A helical minibinder against the PRC barrel domain of RimM

The starting design was an 88-residue minibinder whose two helices and connecting loop lay against the PRC barrel domain of ribosome maturation factor RimM from Mesorhizobium japonicum. All structures and effects on binding described here were computed, not measured.

Target sequence: EDEFYHADLVGLEVRDDTGTALGKVVAVHNFGGGDILDVTLAGRKGVLIPFTQAAVPDVSVAEGFVRVDPVAAG

Starting design: SAEVEAELERLERRFRRLQRKYRTLKKIIRKYRAFIAGEPYYDPDDDTEPNTPLETAREILEIAERGLARLARRIERLEREIEEVKRR

Backbone model:
């Protein structure tokens, strides 16, 4: 099920394109139309980022991070 | 039988889970529609703001709207499955 994959993403560090830590992945939502990351960003809660290659170009569970495109992060 | 009751319990738990996702998704859609339109939004159970660029908000809305349609169909199918099991 999707729960195992989602558990791998929850808690990962959210970084910008320069490698600066911005926050963490709090949850992953799968509503059937695609996955959405629920993250903290610079102290803001409830930030939703579409889990697409454009918005999230890099994912490394092993290194403990996801990289978010600056346009998606604002 | 015990097998039928166990299957029904499992299906009903899944049904309740899908309904919670559906309600959450409707709230996200309402919130993001209001945000994109520049209109106020208020939900006493949700004090968060989208805090995202408009283009990203539009993408979130598209994903959510696709999900709502698919989730509605899954819930409908599950309702029928539950009724079939109840008739056994």
């Amino acid at each position: 099920e999707d729960e195992f994959y989602h558990a791998d993403l929850v808690g990962l560090e959210v970084r910008d394109d320069t490698g600066t830590a911005l926050g963490k992945v709090v949850a992953v939502h799968n509503f059937g139309g695609g996955d959405i990351l629920d993250v903290t960003l610079a102290g803001r809660k409830g930030v939703l980022i579409p889990f697409t290659q454009a918005a999230v170009p890099d994912v490394s569970v092993a290194e403990g991070f996801v990289r978010v495109d600056p346009v998606a992060a604002g | 039988s015990a097998e039928v009751e166990a299957e029904l319990e499992r299906l009903e738990r899944r049904f309740r889970r899908l309904q919670r996702k559906y309600r959450t998704l409707k709230k996200i859609i309402r919130k993001y529609r209001a945000f994109i339109a520049g209109e106020p939004y208020y939900d006493p159970d949700d004090d968060t703001e989208p805090n995202t660029p408009l283009e990203t908000a539009r993408e979130i809305l598209e994903i959510a709207e696709r999900g709502l349609a698919r989730l509605a169909r899954r819930i409908e199918r599950l309702e029928r499955e539950i009724e079939e099991v109840k008739r056994r």

From the binder's first helix, Lys21, Leu25 and Ile28 gathered around target Phe31, while Ile28 and Tyr32 met target Leu48. In the loop, Asn51 rested against target Arg44 and Pro53 against target Gly74. From the second helix, Thr56, Glu59, Ile60 and Ile63 covered a largely nonpolar strand surface around target Pro50. Farther along, Arg66 and Arg70 formed hydrogen bonds to the backbone of target Gly33 and Gly32, respectively, in a glycine-rich loop.

The first variant, Thr52Val in the binder's loop, was predicted to be helpful. Threonine had only grazed target Leu48 and Ala72. Valine, similar in shape but lacking the hydroxyl, also brushed target Val47, Ile49 and Ala73, and binder Pro53 settled against the two alanines. A nonpolar side chain probably suited these surroundings better. This became the best design so far.

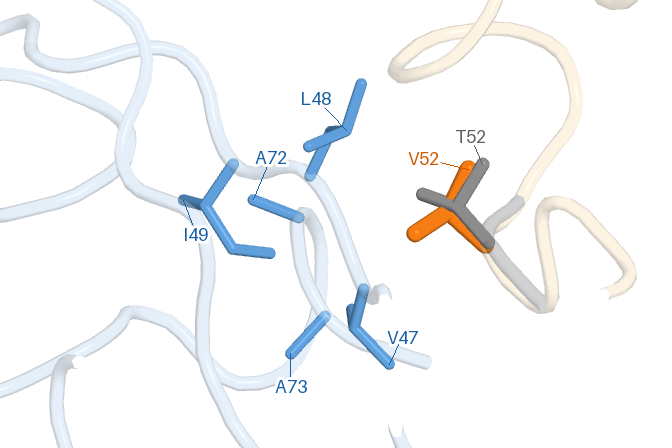
Thr52Val beside target Val47, Leu48, Ile49, Ala72 and Ala73, with the old side chain gray, the new one orange and target residues blue. The close-ups each come from a single predicted structure, whose polar contacts are dashed; only those that persist from model to model count as bonds in the text.

Combining Leu25Asp, Ile28Tyr and Arg66Glu on that design gave a much lower predicted affinity. The original residues had touched target Phe31, Leu48 and Gly33, but the variant could not be placed reliably. A carboxylate beside an aromatic ring, crowding by tyrosine or loss of arginine's hydrogen bond could each have contributed.

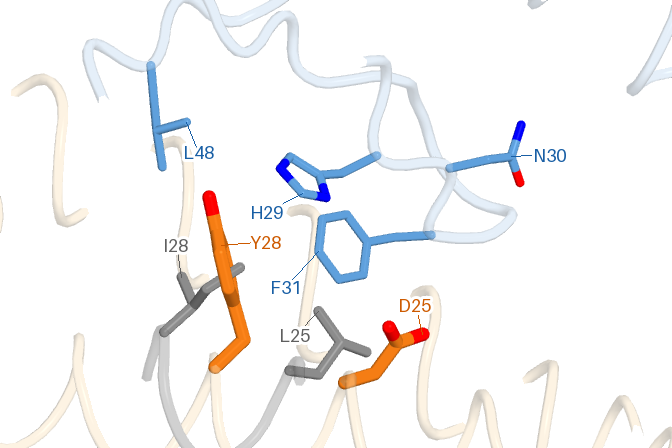
Ile28Tyr and Leu25Asp near target His29, Asn30, Phe31 and Leu48.

Glu5Ala, early in the first helix, was predicted to be harmless. Neither side chain made a lasting contact with the target, and the mutation was not kept.

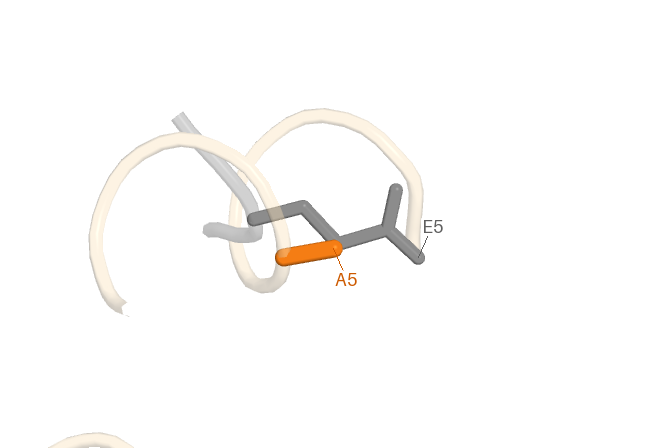
Glu5Ala, with no target residue near enough to be drawn.

Predicted affinity was about unchanged by Arg70Asn in the second helix. The shorter asparagine stayed against target Gly32 without arginine's backbone hydrogen bond, while binder Leu71 gained contact with target Phe31. Loss and gain may have cancelled, and the variant was not adopted.

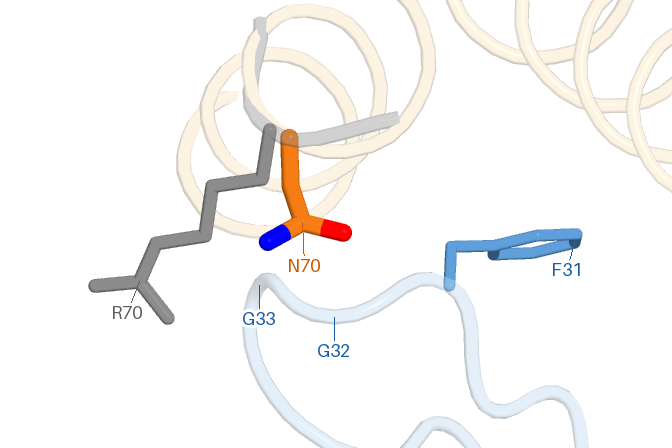
Arg70Asn beside target Phe31, Gly32 and Gly33.

A variant carrying Pro53Ser, Thr56Met and Ile63Ser was expected to be a far weaker binder. Proline had lain along target Ala72 to Gly74, threonine had hydrogen-bonded to the backbone of target Ala72, and isoleucine had covered target Ile36 and Pro50. No dependable binding arrangement emerged, perhaps because both nonpolar packing and a polar anchor were removed.

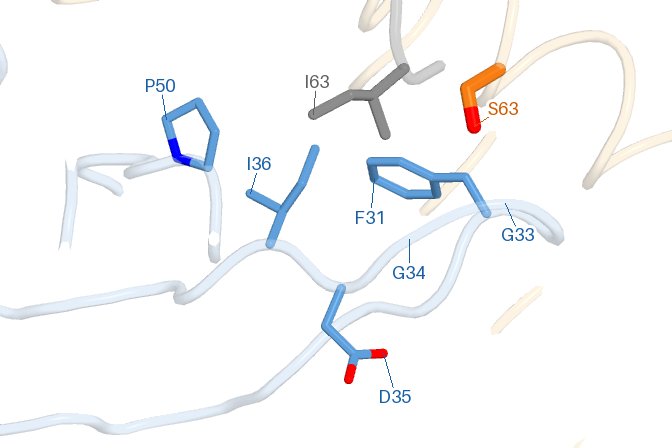
Ile63Ser with target Gly33, Gly34, Ile36 and Pro50.

Thr56Leu, Ile63Asn and Arg66Tyr, all in the second helix, were together predicted to destabilize the complex greatly. The binder's position became uncertain. Leucine cannot reproduce threonine's hydrogen bond to target Ala72, asparagine is a polar partner for target Ile36, and tyrosine may not replace arginine at target Gly33, but these effects could not be separated.

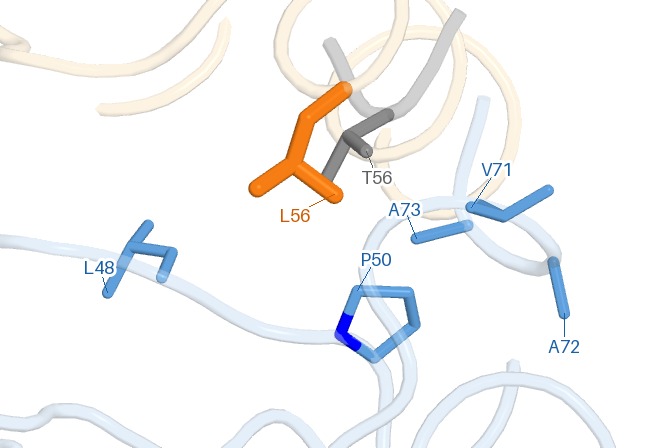
Thr56Leu among target Leu48, Pro50, Val71, Ala72 and Ala73.

With Asn51Gln, Ile60Met and Val85Ala, predicted affinity was far lower. Glutamine still hydrogen-bonded to target Arg44, though the earlier backbone bond was gone, and binder position 85 remained outside the interface. Methionine kept target Ile36, Leu48 and Pro50 but lost Ile49. Binder Tyr32 left target Leu48, and binder Pro53 traded target Ala73 and Gly74 for Val71. These shifts suggest a disturbed fit, which a new hydrogen bond from binder Glu59 to target Thr52 did not offset.

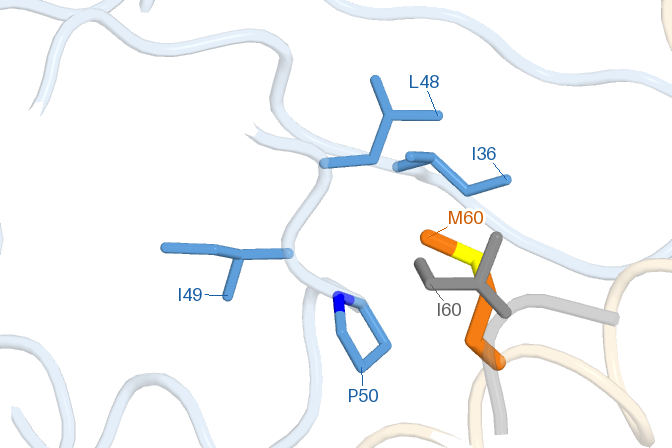
Ile60Met against target Ile36, Leu48, Ile49 and Pro50.

Ile60Val alone was predicted to be harmless. Of isoleucine's partners, target Ile36, Leu48, Ile49 and Pro50, valine retained only Leu48, so the contacts do not explain the tolerance. The branching close to the backbone that both residues share may have mattered more than reach. Isoleucine was retained.

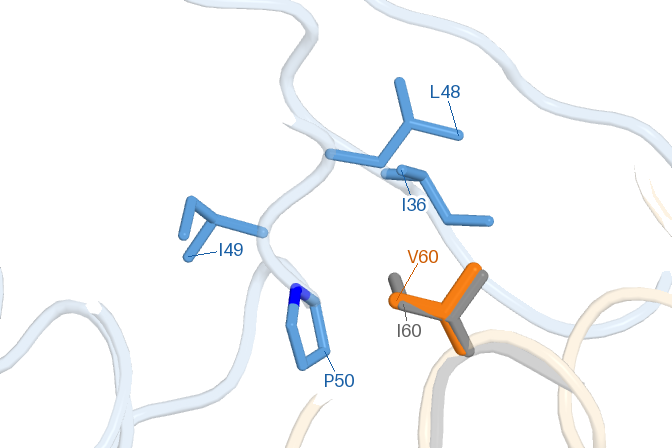
Ile60Val against target Ile36, Leu48, Ile49 and Pro50.

The combination of Lys21Phe, Glu59His and Ile63Tyr was predicted to be very harmful. In the best design so far, lysine hydrogen-bonded to the backbone of target Asn30, and the other two residues met target Pro50. The variant had no well-defined placement. Phenylalanine cannot donate that bond, and the new rings may have been too bulky.

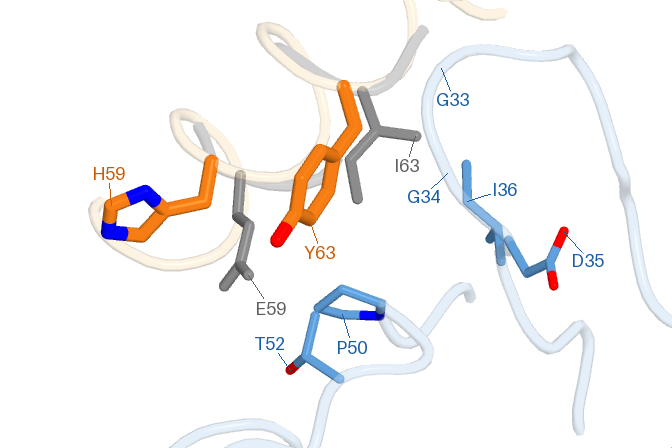
Ile63Tyr and Glu59His, laid onto the earlier design's pose, near target Gly34, Ile36, Pro50 and Thr52.

Thr48Ile and Pro50Ala in the binder's loop, together with Thr56Gly, lowered predicted affinity sharply. Position 48 exchanged a faint contact with target Lys45 for one with Gly46, and position 50 no longer brushed target Val47. Glycine lost threonine's hydrogen bond to target Ala72 and its contact with target Pro50, while binder Pro53 slipped from target Ala72 and Ala73. Removing a proline and adding a glycine may also have loosened the backbone.

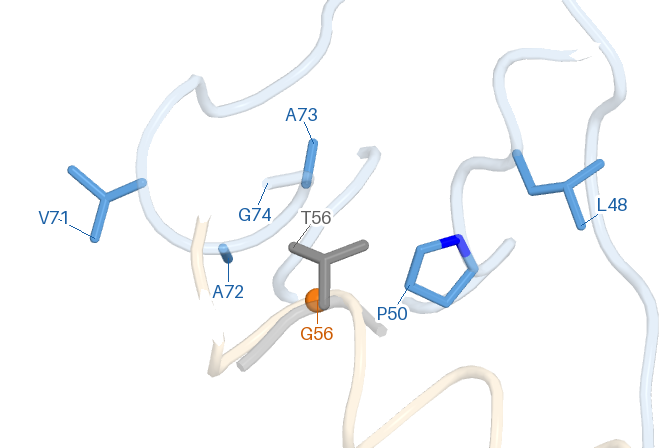
Thr56Gly with target Leu48, Pro50 and Val71 to Gly74.

A weaker binder was expected from Asn51Gln, Val52Thr and Thr56Val. Glutamine touched target Arg44 without the backbone hydrogen bond, the restored threonine grazed only target Ala72, and Val56 kept target Pro50 but had no hydroxyl to offer Ala72. Binder Pro53 also lost its hold on target Ala72 to Gly74, suggesting that these neighbouring positions seat the loop together.

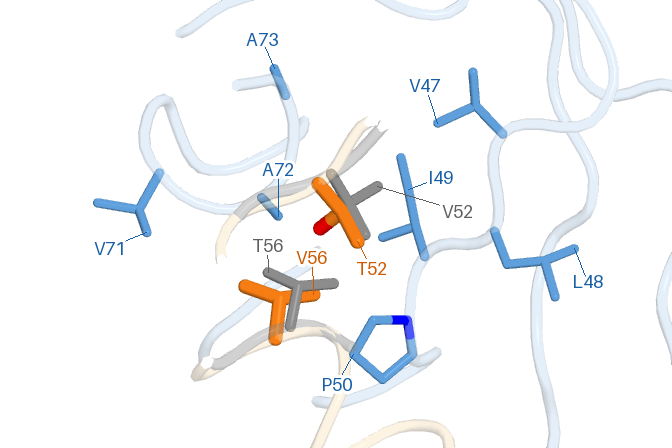
Thr56Val and Val52Thr near target Val47 to Pro50 and Val71 to Ala73.

Tyr32Trp, a single mutation in the first helix, was predicted to destabilize the complex severely. Tyrosine had rested against target Leu48, whereas with tryptophan no reliable complex was obtained. The larger ring system probably did not fit, either against the target or within the binder.

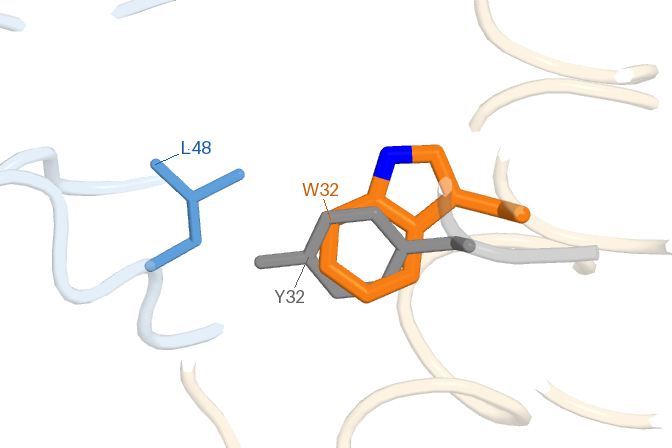
Tyr32Trp beside target Leu48.

Predicted affinity fell steeply with Pro53Leu, Glu59Trp and Ile60Gln. The original residues had covered target Ala72 to Gly74 and the surface around target Pro50, and the new contacts could not be established. Burying a polar amide among target Ile36, Leu48 and Ile49 was one plausible cost, and added bulk at the other sites was another.

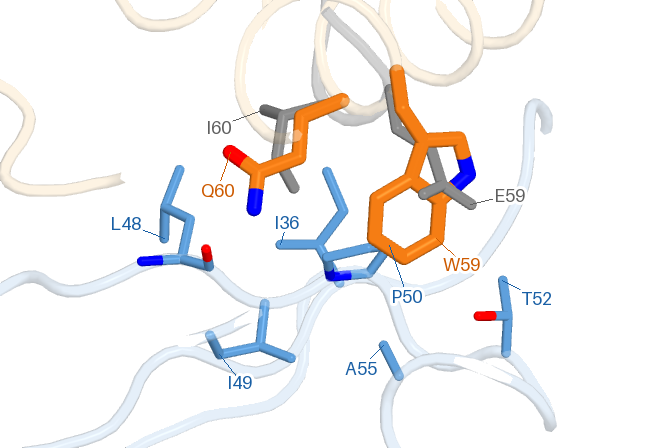
Ile60Gln and Glu59Trp, laid onto the earlier design's pose, with target Ile36, Leu48, Ile49, Pro50 and Thr52.

Phe15Leu, Leu25Ala and Arg70Asn together gave a much higher predicted affinity. Binder position 15 had no lasting target contact before or after, and alanine, like leucine, touched target Phe31. Asn70 stayed against target Gly32 but hydrogen-bonded to the backbone of Phe31 instead. Binder Leu71 gained contact with target Phe31, and binder Thr48 with target Lys45. Since Arg70Asn alone had been neutral, the gain seemed to need at least one other mutation. The smaller alanine may have let target Phe31 settle between the helices, although no variant isolated it. All three mutations were carried forward in the new best design so far.

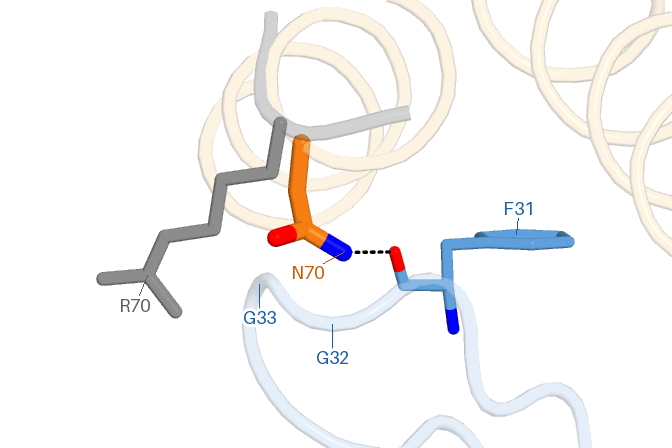
Arg70Asn with target Phe31, Gly32 and Gly33.

On this background, Glu9Arg, Pro53Ser and Asn70Arg were predicted to be harmful. Binder position 9 stayed clear of the target, and serine only skimmed target Val71 to Gly74, where proline had made firmer contact. Arginine returned its hydrogen bond from target Phe31 to Gly32, and binder Asn51 lost its backbone bond with target Arg44. Either interface mutation could have been responsible.

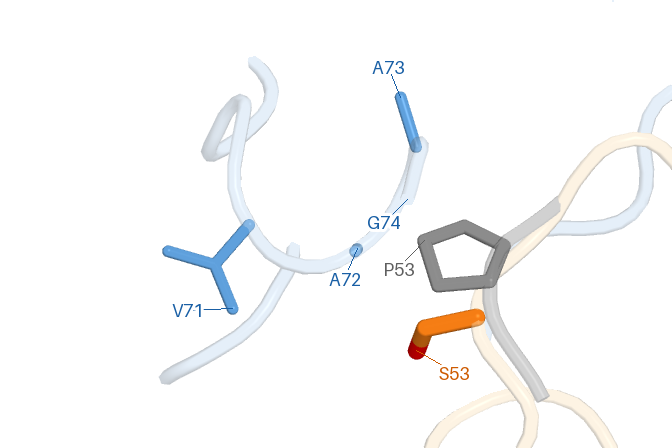
Pro53Ser beside target Val71, Ala72, Ala73 and Gly74.

The variant with Lys21Arg, Asn70Ala and Leu71Ile was expected to be a weaker binder than the best design so far. Isoleucine preserved the contact with target Phe31, but arginine and alanine touched that loop only lightly. The hydrogen bonds to the backbone of target Asn30 and Phe31 were gone, a likely reason for the decline.

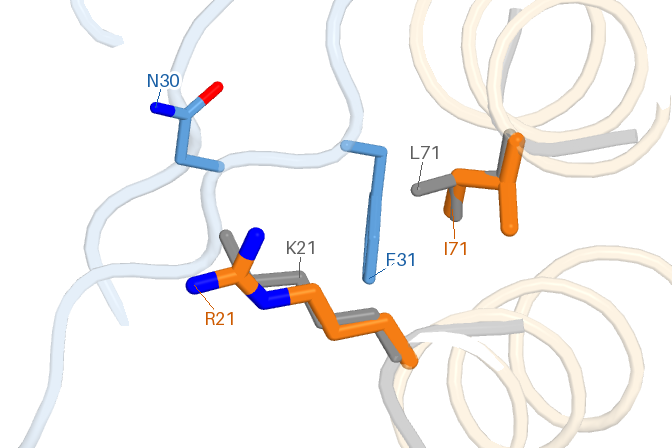
Lys21Arg and Leu71Ile near target Asn30 and Phe31.

Gly67Leu, in the second helix, was predicted to be very harmful on its own. Glycine had lain in light contact with target Phe31, Gly32 and Gly33, and with leucine the binder found no clear seat. The absence of a side chain probably left room for the target's loop to approach the helix.

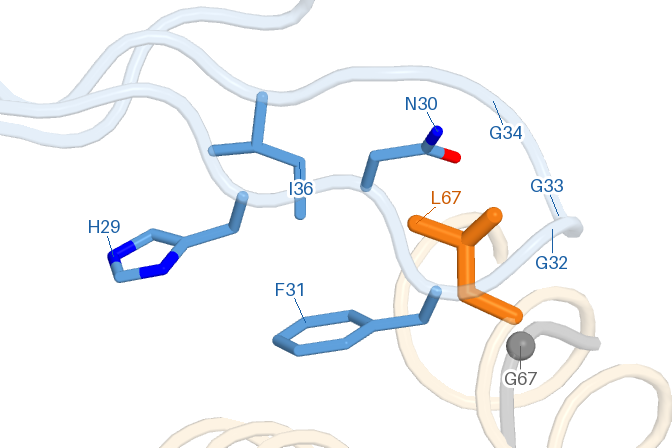
Gly67Leu, laid onto the earlier design's pose, with target His29 to Gly34 and Ile36.

Ile28Arg, Pro53Asn and Ile60Leu were jointly predicted to destabilize the complex greatly. Binder Ile28 had touched target His29, Phe31 and Leu48, Pro53 the target's last residues, and Ile60 its strand surface. The variant's placement was too uncertain to assign contacts. Polar groups at nonpolar sites, or leucine's different branching, could account for the result.

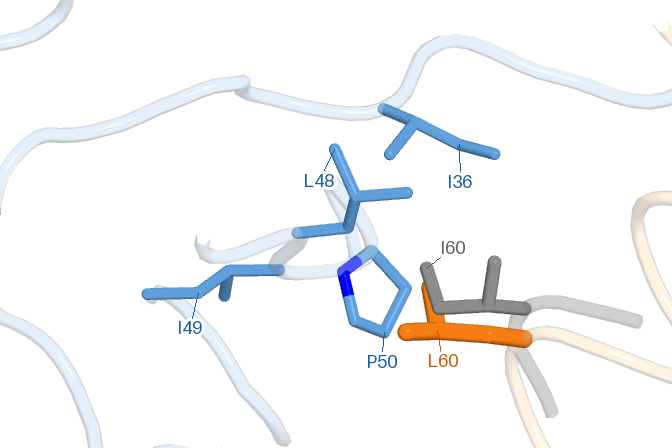
Ile60Leu against target Ile36, Leu48, Ile49 and Pro50.

The best design overall carried Phe15Leu, Leu25Ala, Thr52Val and Arg70Asn. Its interface was modelled with confidence, and its predicted affinity was far higher than that of the starting design.

Final design: SAEVEAELERLERRLRRLQRKYRTAKKIIRKYRAFIAGEPYYDPDDDTEPNVPLETAREILEIAERGLANLARRIERLEREIEEVKRR

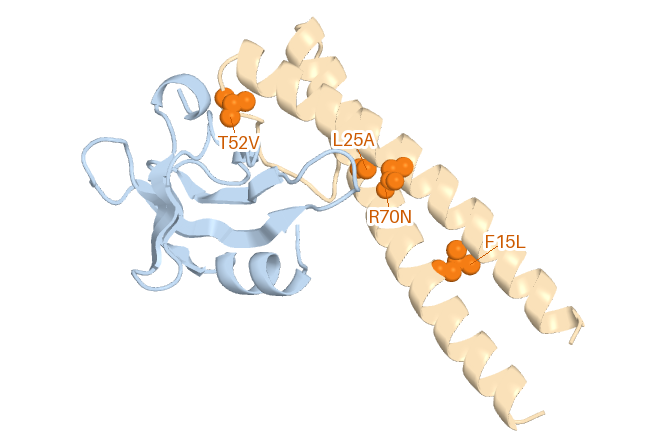
The whole final complex, with the target pale blue, the binder pale orange and the side chains that differ from the start as orange spheres.

The predictions favored a binder that surrounds target Phe31 with nonpolar side chains, here Ala25, Ile28 and Leu71, and offers hydrogen bonds to the backbone of that target loop, here from Lys21, Arg66 and Asn70, with Gly67 leaving room. Over target Ile36 and Leu48 to Pro50, they favored binder Tyr32, isoleucine or valine at position 60, and Ile63. Toward target Ala72 to Gly74, they favored a nonpolar Val52, a rigid Pro53 and the hydroxyl of Thr56, with binder Asn51 holding target Arg44 nearby. The clearest changes to avoid were added bulk at binder positions 32 and 67, each predicted to be very harmful alone. Polar or charged replacements for the nonpolar contacts, and replacement of binder Thr56, were also disfavored, although that evidence came from combined mutations.